User: The target is a predicted DNA-binding protein of the UPF0251 family, from Desulfuromusa.

Target sequence: MSPRPRKPRKCCPSRRPADHMFKPAGTPVSKLQVVELEADELEALSLCDRDAMTQAEAGEQMEVSRGTVQRLVTSGRKKIIEALLSGHVLVIKPHD

Starting antibody Fv, each chain numbered sequentially: VH: EVKLQESGPSLVKPSQTLSLTCSVTGDSIDSSYWSWIRQFPGNRLEYMGFVRYNGSAKYNPSLKSRISITRDTSKNQYYLDLNSVTTEDTAVYYCANKNLDYWGQGTTVTVSS VL: DIELTQSPATLSVTPGNSVSISCRASQSLARSEDLDSLFWYQQKSHESPRLLIKYALFLVSGIPSRFSGSGSGTDFTLSINSVETEDLAVYFCQQSLKSPKTFGGGTKLEIK

Here is the predicted structure of the unmutated complex.
């Protein structure tokens, strides 16, 4: 059975295969500023915003307080929105 | 605006423990990572390690038997303890955030008899 | 540890001229295509280091546009177009690809 066709990568214009980086299309790299999204911020956003966990539930899974989850989510949301609105490069940081 | 301020003794005797404090304002240490870096005479920079918001830390292997980085979230402070110092530990010590885009002003520590 | 070798160690320049500072890594700093974990810092006398360039190429907000970064893999360059007297400093490259983070030995820029 042959692989089914997938939607063209064009539906995600700033994304690249195996990317740890999302950037505006058509802007020279030298004119872009970087916003760094930490692995923990992305994890908190994934649990709370994608998986619809409460911050308390995410805190239990991440082994941190609910207050820490709240700060991670708040910071992560701000970074993503700033990158989208200001046309910055979003770099996804690896786990340390 | 994140600001970091180092404090501690400027003179430490050989074989003693060097203990420094970094006071952080403009951000909570509960949601980030915080680092120590030192600069030797002659400008060479050495990354010493960092502490995570959950209290775990990672250290430069060259220091790991002597170094401890800890935190006190109620004071929004991070600490460096470097045991068994020698004159080779004489340096300017900086605290900084994980990504090294915010640095303290640095504090000079001399190890001398 | 990843070793970073900077050249030259000292550079003397007349204001208005352009300079380039080289940083060579003992192994590739590429985390992925177009994303090298190489950073440039400026340190003026009696000050802490100031970040200029992230990921080899990206100028930090508030840094003058006469500064730029280039290179990939193991070879990187910091360029200062039309040097100004306030650019008197030591310049460092720094890698964050592998633990421990390491710095180059520095390049001292002197103004004639």
């Amino acid at each position: 059975m042959s692989p089914r066709p997938r939607k063209p990568r064009k539906c995600c214009p700033s994304r690249r295969p195996a990317d740890h980086m999302f950037k505006p299309a058509g802007t020279p790299v030298s004119k872009l500023q970087v916003v760094e999204l930490e692995a923990d911020e992305l994890e908190a956003l994934s649990l709370c915003d994608r998986d619809a966990m409460t911050q308390a539930e995410a805190g239990e899974q991440m082994e941190v307080s609910r207050g820490t989850v709240q700060r991670l989510v708040t910071s992560g949301r701000k970074k993503i929105i700033e990158a989208l609105l200001s046309g910055h490069v979003l770099v996804i940081k690896p786990h340390d | 605006e994140v600001k970091l301020q180092e404090s501690g003794p400027s003179l430490v005797k050989p074989s003693q423990t060097l203990s420094l404090t970094c006071s952080v304002t403009g951000d909570s240490i509960d949601s980030s990572y915080w680092s120590w870096i030192r600069q030797f005479p002659g400008n060479r920079l050495e990354y010493m390690g960092f502490v995570r918001y959950n209290g775990s830390a990672k250290y430069n292997p060259s220091l790991k038997s002597r170094i401890s980085i800890t935190r006190d979230t109620s004071k929004n402070q991070y600490y460096l303890d470097l045991n068994s110092v020698t004159t080779e530990d004489t340096a300017v010590y900086y605290c900084a955030n994980k990504n090294l885009d915010y640095w303290g002003q640095g504090t000079t520590v001399t190890v001398s008899s | 540890d990843i070793e970073l070798t900077q050249s030259p160690a000292t550079l003397s320049v007349t204001p208005g001229n352009s300079v380039s500072i080289s940083c060579r890594a003992s192994q590739s700093l590429a985390r992925s295509e177009d994303l090298d974990s190489l950073f440039w810092y400026q340190q003026k006398s009696h000050e802490s280091p100031r970040l200029l360039i992230k990921y080899a190429l990206f100028l930090v907000s508030g840094i003058p546009s006469r500064f730029s970064g280039s290179g990939s893999g193991t070879d990187f360059t910091l360029s200062i177009n039309s040097v100004e007297t306030e650019d008197l400093a030591v310049y460092f490259c720094q890698q964050s690809l592998k633990s421990p983070k390491t710095f180059g030995g520095g390049t001292k820029l002197e103004i004639k």

Expert: All structures and binding changes described here are predicted, not measured.

User: Is binding worse or better with heavy Ser31Ala?

Expert: Neither; it is predicted to be unchanged. In CDR-H1, alanine rests against the target's helical Arg71 as serine does, so the hydroxyl seems dispensable. Heavy Arg52 also gains a salt bridge to target Asp40. The starting design remains the template.

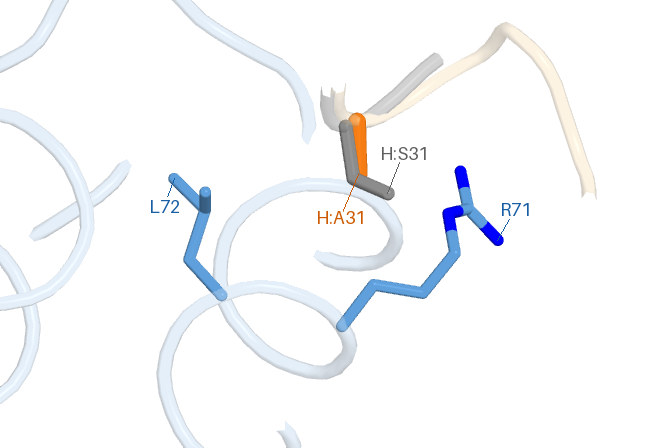
Heavy Ser31Ala beside target Arg71 and Leu72, with the old side chain gray, the new orange and target residues blue. Dashes in these pictures mark polar contacts in a single prediction; some don't hold up in repeat predictions, and the text doesn't count them.

User: Would heavy Asp30Gln + Arg52Lys hurt the binder's grip?

Expert: No, predicted binding holds steady. Gln30 replaces a salt bridge to target Arg71 with a hydrogen bond and loses the link to Thr68. In CDR-H2, Lys52 trades a hydrogen bond to target Asp96's backbone for a salt bridge with Asp40. These exchanges may cancel.

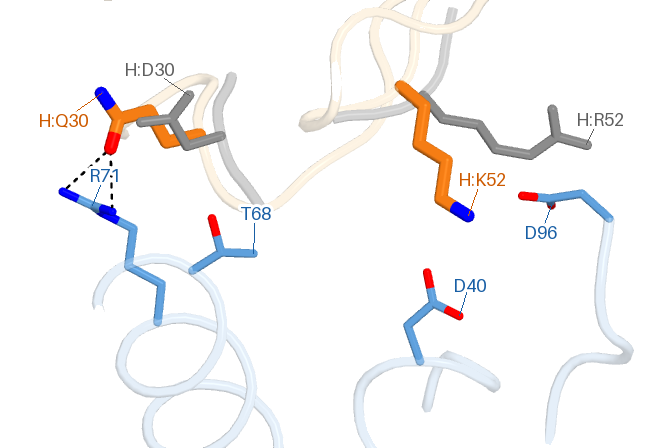
Heavy Asp30Gln + Arg52Lys with target Asp40, Thr68, Arg71 and Asp96.

User: Is light Tyr55Trp + Ser61Thr expected to increase affinity?

Expert: No; a decrease is expected. Tyr55, in CDR-L2, lies across the target's strand residues Val34, Glu36 and Val91. Tryptophan still hydrogen-bonds to Glu36, but leaves Val34 and reaches Lys93. Position 61 only grazes the target either way, so the bulkier ring is the likelier cause.

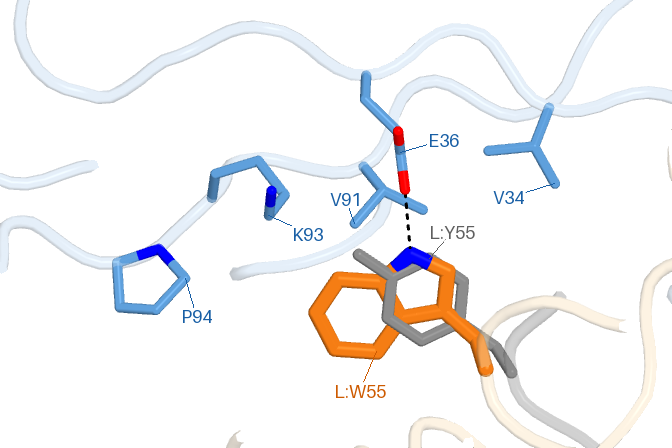
Light Tyr55Trp with target Val34, Glu36, Val91 and Lys93.

User: I'm worried light Arg31His + Leu35Lys might wreck binding. Should I be?

Expert: Yes, predicted binding worsens sharply, and the variant has no reliable placement. In the template's CDR-L1, Arg31 hydrogen-bonds to target His20 and the Ile92 backbone, while Leu35 touches Val91. Histidine may be too short, and lysine puts charge against a hydrophobic residue; either could be responsible.

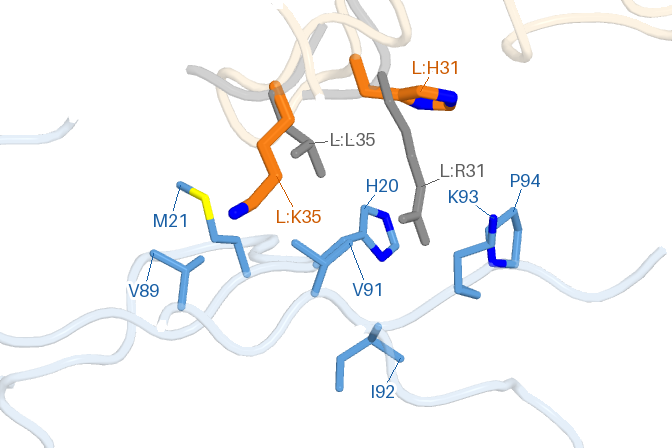
Light Arg31His + Leu35Lys laid onto the template's pose, near target His20, Val91 and Ile92.

User: Does heavy Tyr53Phe make binding worse or better?

Expert: Neither, in the prediction. This CDR-H2 ring stays against target Asp40, Val64 and Thr68 and adds Leu72. Its hydrogen bond to Asp40 disappears, apparently at little net cost.

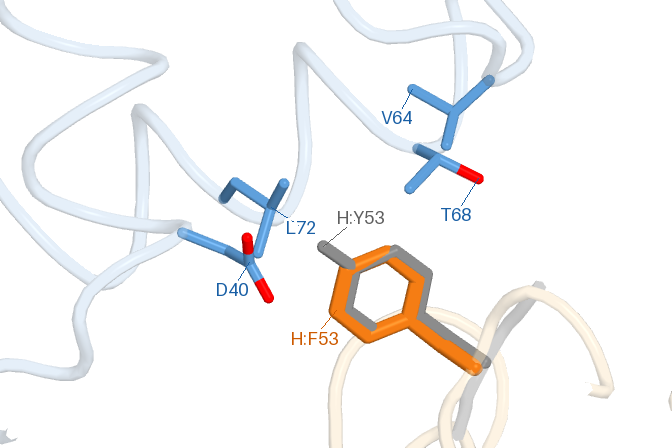
Heavy Tyr53Phe with target Asp40, Val64, Thr68 and Leu72.

User: Would heavy Tyr53Val weaken the grip?

Expert: No, it is predicted to improve it. Of tyrosine's contacts, valine keeps only the packing against target Asp40, while heavy Ser28 takes over from Asp30 in leaning on Arg71. The contacts don't explain the gain; since phenylalanine is neutral, a smaller side chain may simply fit better. This variant becomes the template.

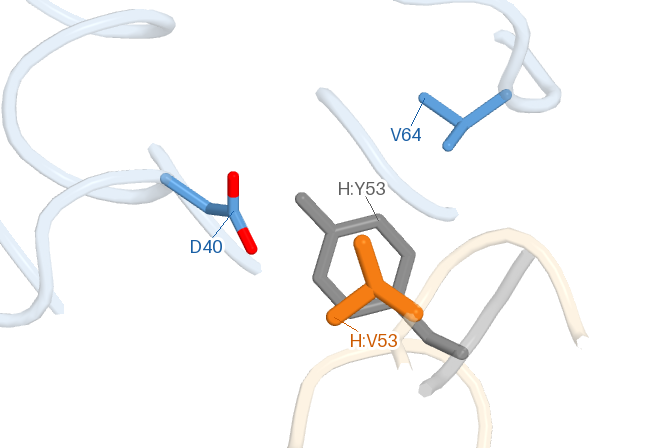
Heavy Tyr53Val near target Asp40 and Val64, with the old binder laid onto the new pose.

User: Should light Asp34Ser + Phe58Ile increase affinity?

Expert: No; no change is expected. Phe58, in CDR-L2, covers a hydrophobic patch of target Val29, Leu32, Val34 and Val89, whereas isoleucine reaches only Val29. Ser34, like aspartate, just brushes target Met21, and light Arg31 loses some packing. The contacts leave this tolerance unexplained.

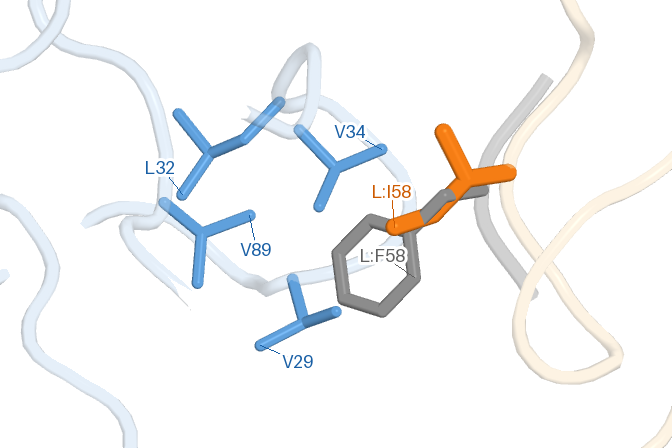
Light Phe58Ile with target Val29, Leu32, Val34 and Val89.

User: Should I worry about heavy Ser31Ala + Lys98Tyr?

Expert: No, predicted binding improves. In CDR-H3, Tyr98 replaces lysine's salt bridge to target Asp96 with a hydrogen bond and packing. Heavy Lys58 now pairs with Asp96, and Val53 reaches target Val64. Ala31 keeps serine's contacts and was neutral earlier, which points to Tyr98 without isolating it. Both substitutions enter the template.

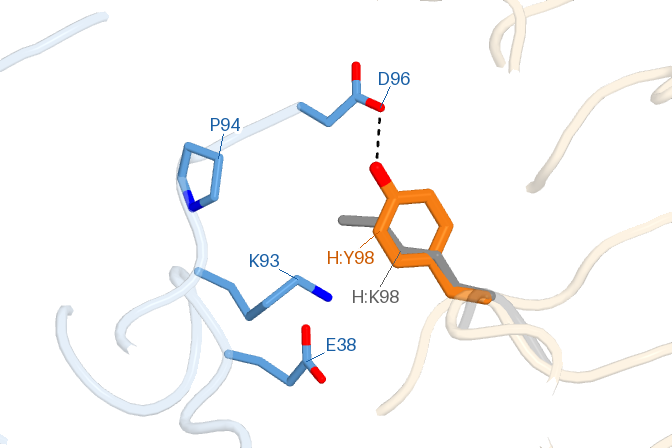
Heavy Lys98Tyr with target Glu38, Lys93, Pro94 and Asp96.

User: Is binding worse or better with light Tyr55Asp?

Expert: Far worse, by prediction, with no dependable binding arrangement. Aspartate removes the ring covering target Val34 and Val91, and would put a negative charge beside Glu36, tyrosine's hydrogen-bond partner. Both effects plausibly contribute.

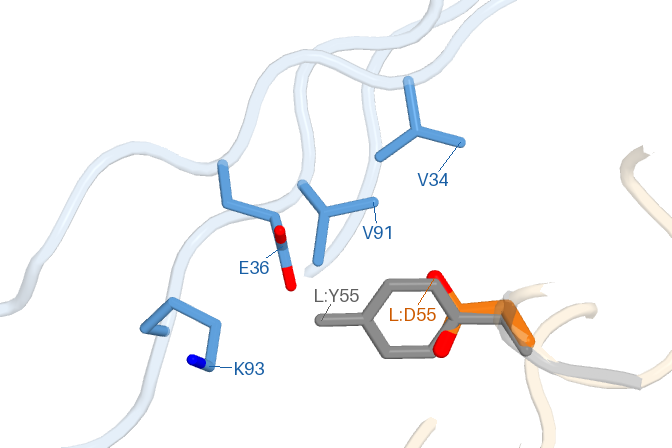
Light Tyr55Asp laid onto the template's pose, near target Val34, Glu36 and Val91.

User: Would light Leu57Ala hurt the grip?

Expert: No, modelled binding holds steady. Leucine touches target Val29, while alanine makes no lasting contact. Neighboring light Phe58 also covers Val29, perhaps making leucine redundant.

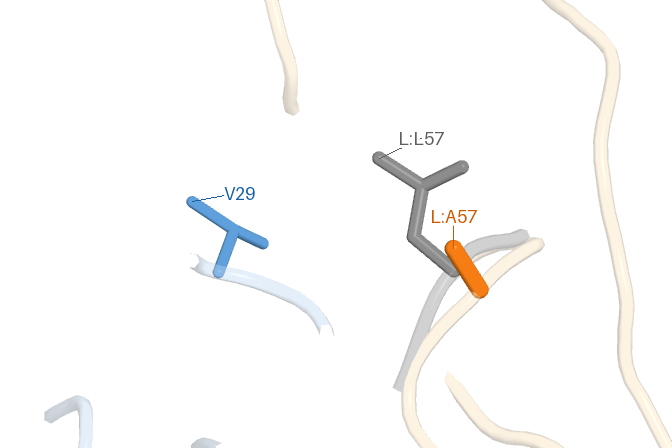
Light Leu57Ala beside target Val29.

User: Is light Ser32Gly + Ser99Glu expected to raise affinity?

Expert: No; a decrease is expected. Glycine loses most of serine's contact with target His20. In CDR-L3, Glu99 replaces a hydrogen bond to target Asp96 with a like charge nearby. Heavy Lys58 loses its salt bridge, and light Leu35 leaves target His20 and Met21. Repulsion is plausible, but either substitution could matter.

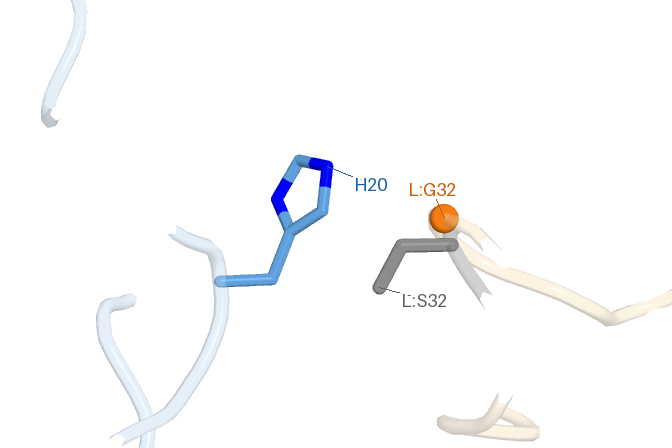
Light Ser32Gly beside target His20.

User: Might heavy Ser28Phe + light Ala30Gln wreck binding?

Expert: No, the prediction leaves binding about the same. Phe28 settles against target Arg71, which serine only skims, but heavy Ala31 loses that contact, possibly offsetting it. Light position 30 stays uninvolved. The template is unchanged.

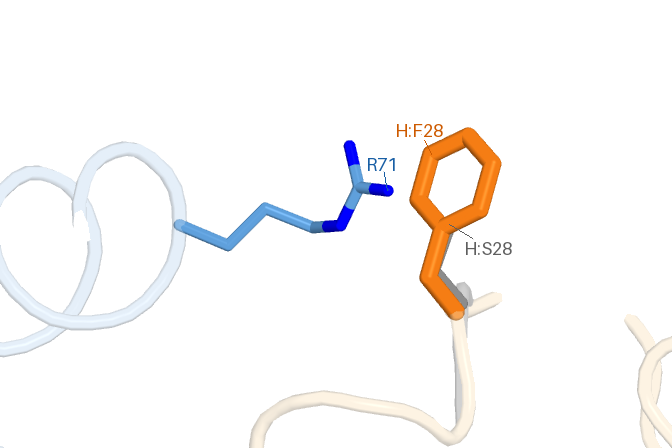
Heavy Ser28Phe beside target Arg71.

User: Is light Leu59Thr worse or better?

Expert: Neither, as modelled. Leucine grazes target Leu32 and threonine grazes Gln33, so this CDR-L2 position seems too peripheral to matter much.

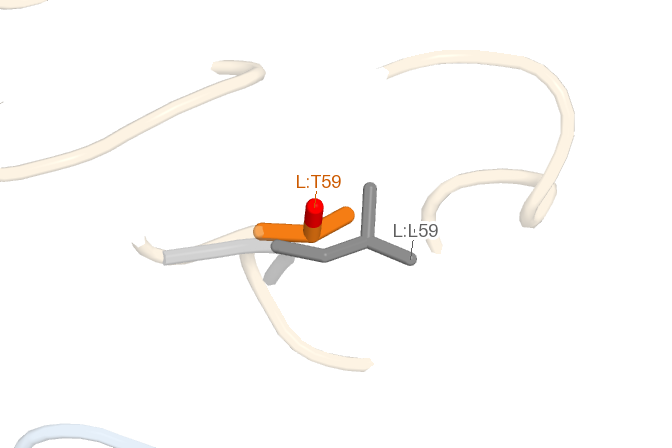
Light Leu59Thr, with no target residue close enough to be drawn.

User: Would heavy Tyr33Lys + light Asp34Leu loosen the grip?

Expert: No, it is predicted to tighten it. Lys33 gives up tyrosine's hydrogen bond and packing with target Asp40, but sits loosely among acidic Glu38, Asp40 and Asp96, where positive charge should suit. Leu34 turns a glancing touch on target Met21 into hydrophobic packing. Neither can take sole credit, and both join the template.

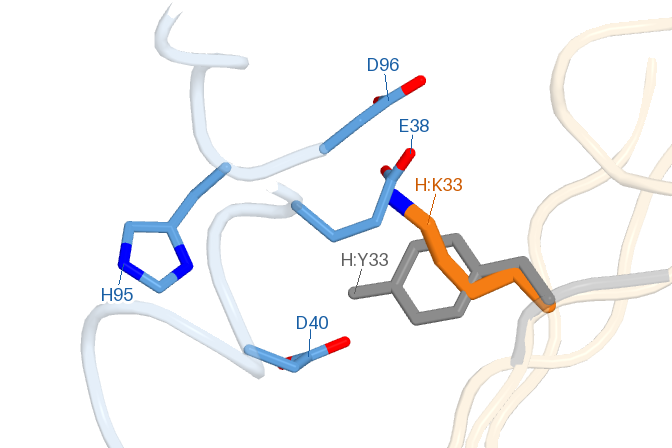
Heavy Tyr33Lys with target Glu38, Asp40, His95 and Asp96.

User: Is heavy Asp30Ser expected to increase affinity?

Expert: No; no change is expected. Serine loses the salt bridge and packing with target Arg71, but hydrogen-bonds to both Arg71 and Thr68. As the glutamine variant suggests, a neutral polar group seems sufficient.

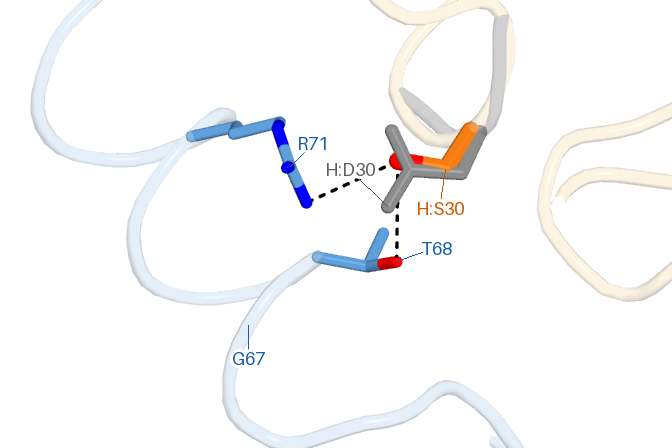
Heavy Asp30Ser with target Gly67, Thr68 and Arg71.

User: I'm worried about heavy Tyr98Asn + Asn99Ser. Should I be?

Expert: No, predicted binding barely moves. Asn98 loses the ring's packing but still hydrogen-bonds to target Asp96, and Ser99 preserves the bonds to Glu38 and Lys93. Heavy Lys33 gains a salt bridge to Glu38 as Lys58 loses its own to Asp96. Hydrogen bonding may matter more here than the ring.

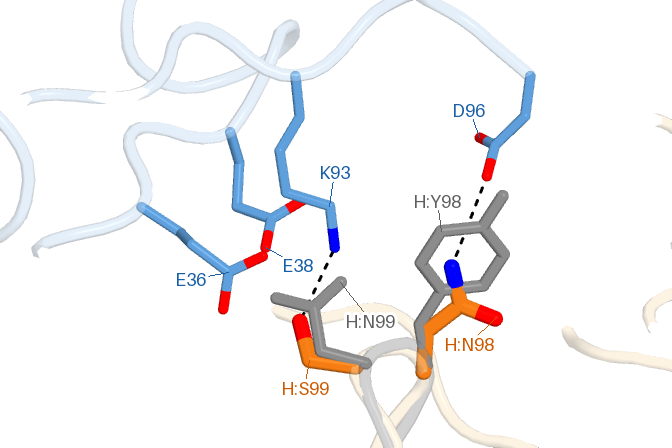
Heavy Tyr98Asn + Asn99Ser with target Glu36, Glu38, Lys93 and Asp96.

User: Is binding worse or better with light Tyr55Lys + Ser61Tyr?

Expert: Much worse, in the prediction, and the complex can't be placed with confidence. Lysine could complement target Glu36, but lacks the ring that covers Val34 and Val91. That loss fits the aspartate result, although a bulky tyrosine at peripheral position 61 may contribute.

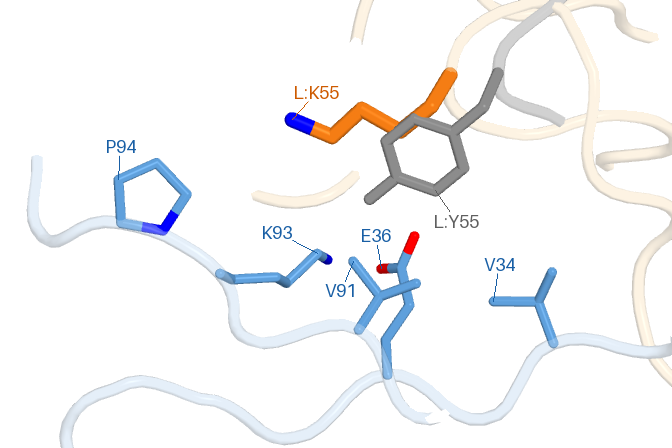
Light Tyr55Lys laid onto the template's pose, near target Val34, Glu36 and Val91.

User: Would heavy Ala31Lys + Phe50Trp hurt the grip?

Expert: Yes, it is predicted to weaken binding. Lys31 keeps alanine's contacts with target Arg71 and Leu72, but brings positive charge near the arginine. Trp50, in CDR-H2, meets target Asp96 as phenylalanine does. Heavy Lys58 loses its salt bridge and Asp30 its packing against Arg71, though Lys33 pairs with Glu38. Either charge or bulk could be responsible.

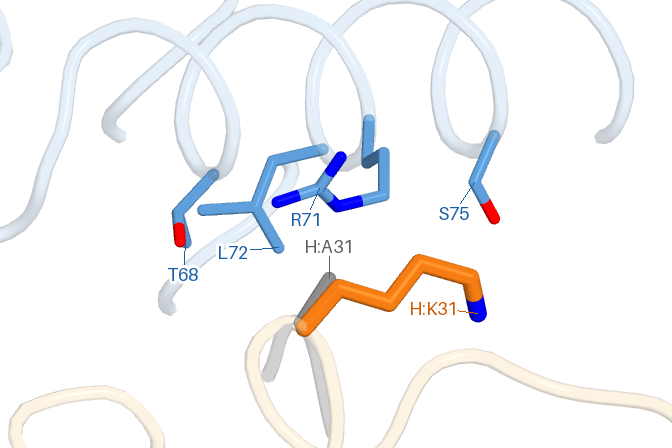
Heavy Ala31Lys with target Thr68, Arg71, Leu72 and Ser75.

User: Which design comes out best?

Expert: The template carrying heavy Ser31Ala + Tyr33Lys + Tyr53Val + Lys98Tyr and light Asp34Leu. It is predicted to bind far better than the start, with a confidently modelled interface.

Its sequence: VH: EVKLQESGPSLVKPSQTLSLTCSVTGDSIDASKWSWIRQFPGNRLEYMGFVRVNGSAKYNPSLKSRISITRDTSKNQYYLDLNSVTTEDTAVYYCANYNLDYWGQGTTVTVSS VL: DIELTQSPATLSVTPGNSVSISCRASQSLARSELLDSLFWYQQKSHESPRLLIKYALFLVSGIPSRFSGSGSGTDFTLSINSVETEDLAVYFCQQSLKSPKTFGGGTKLEIK

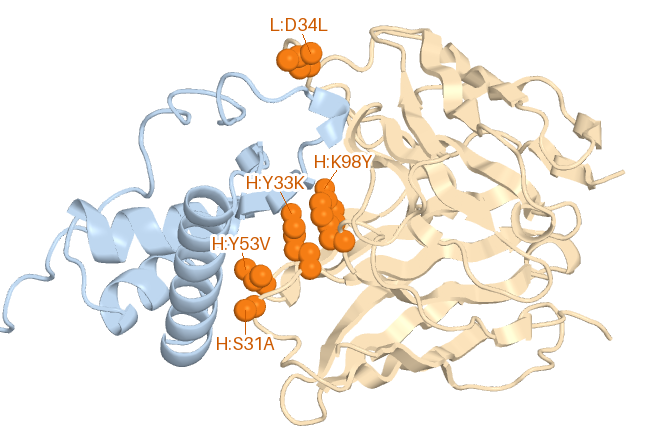
The final complex, with the target pale blue, the binder pale orange and side chains that differ from the start as orange spheres.

User: What does this target want from a binder?

Expert: The predictions most clearly favor tyrosine at light 55, covering target Val34 and Val91 while hydrogen-bonding to Glu36; every variant replacing it fares worse. They also favor keeping light Arg31 and Leu35, tested only together, against the target's His20 loop and Val91 strand. Light Leu34 against Met21 helps in combination with heavy Lys33.

Around the target's acidic Glu38, Asp40 and Asp96, they favor positive or hydrogen-bonding side chains at heavy 33, 58, 98 and 99, and compact valine over an aromatic ring at heavy 53. Near target Arg71, a polar residue at heavy 30 and a small one at 31 suffice. Light 57 and 59 are forgiving.

The things to avoid, inferred mostly from paired substitutions, are charge on the hydrophobic strand surface, an acid beside target Asp96, a base beside Arg71, and tryptophan at light 55 or heavy 50.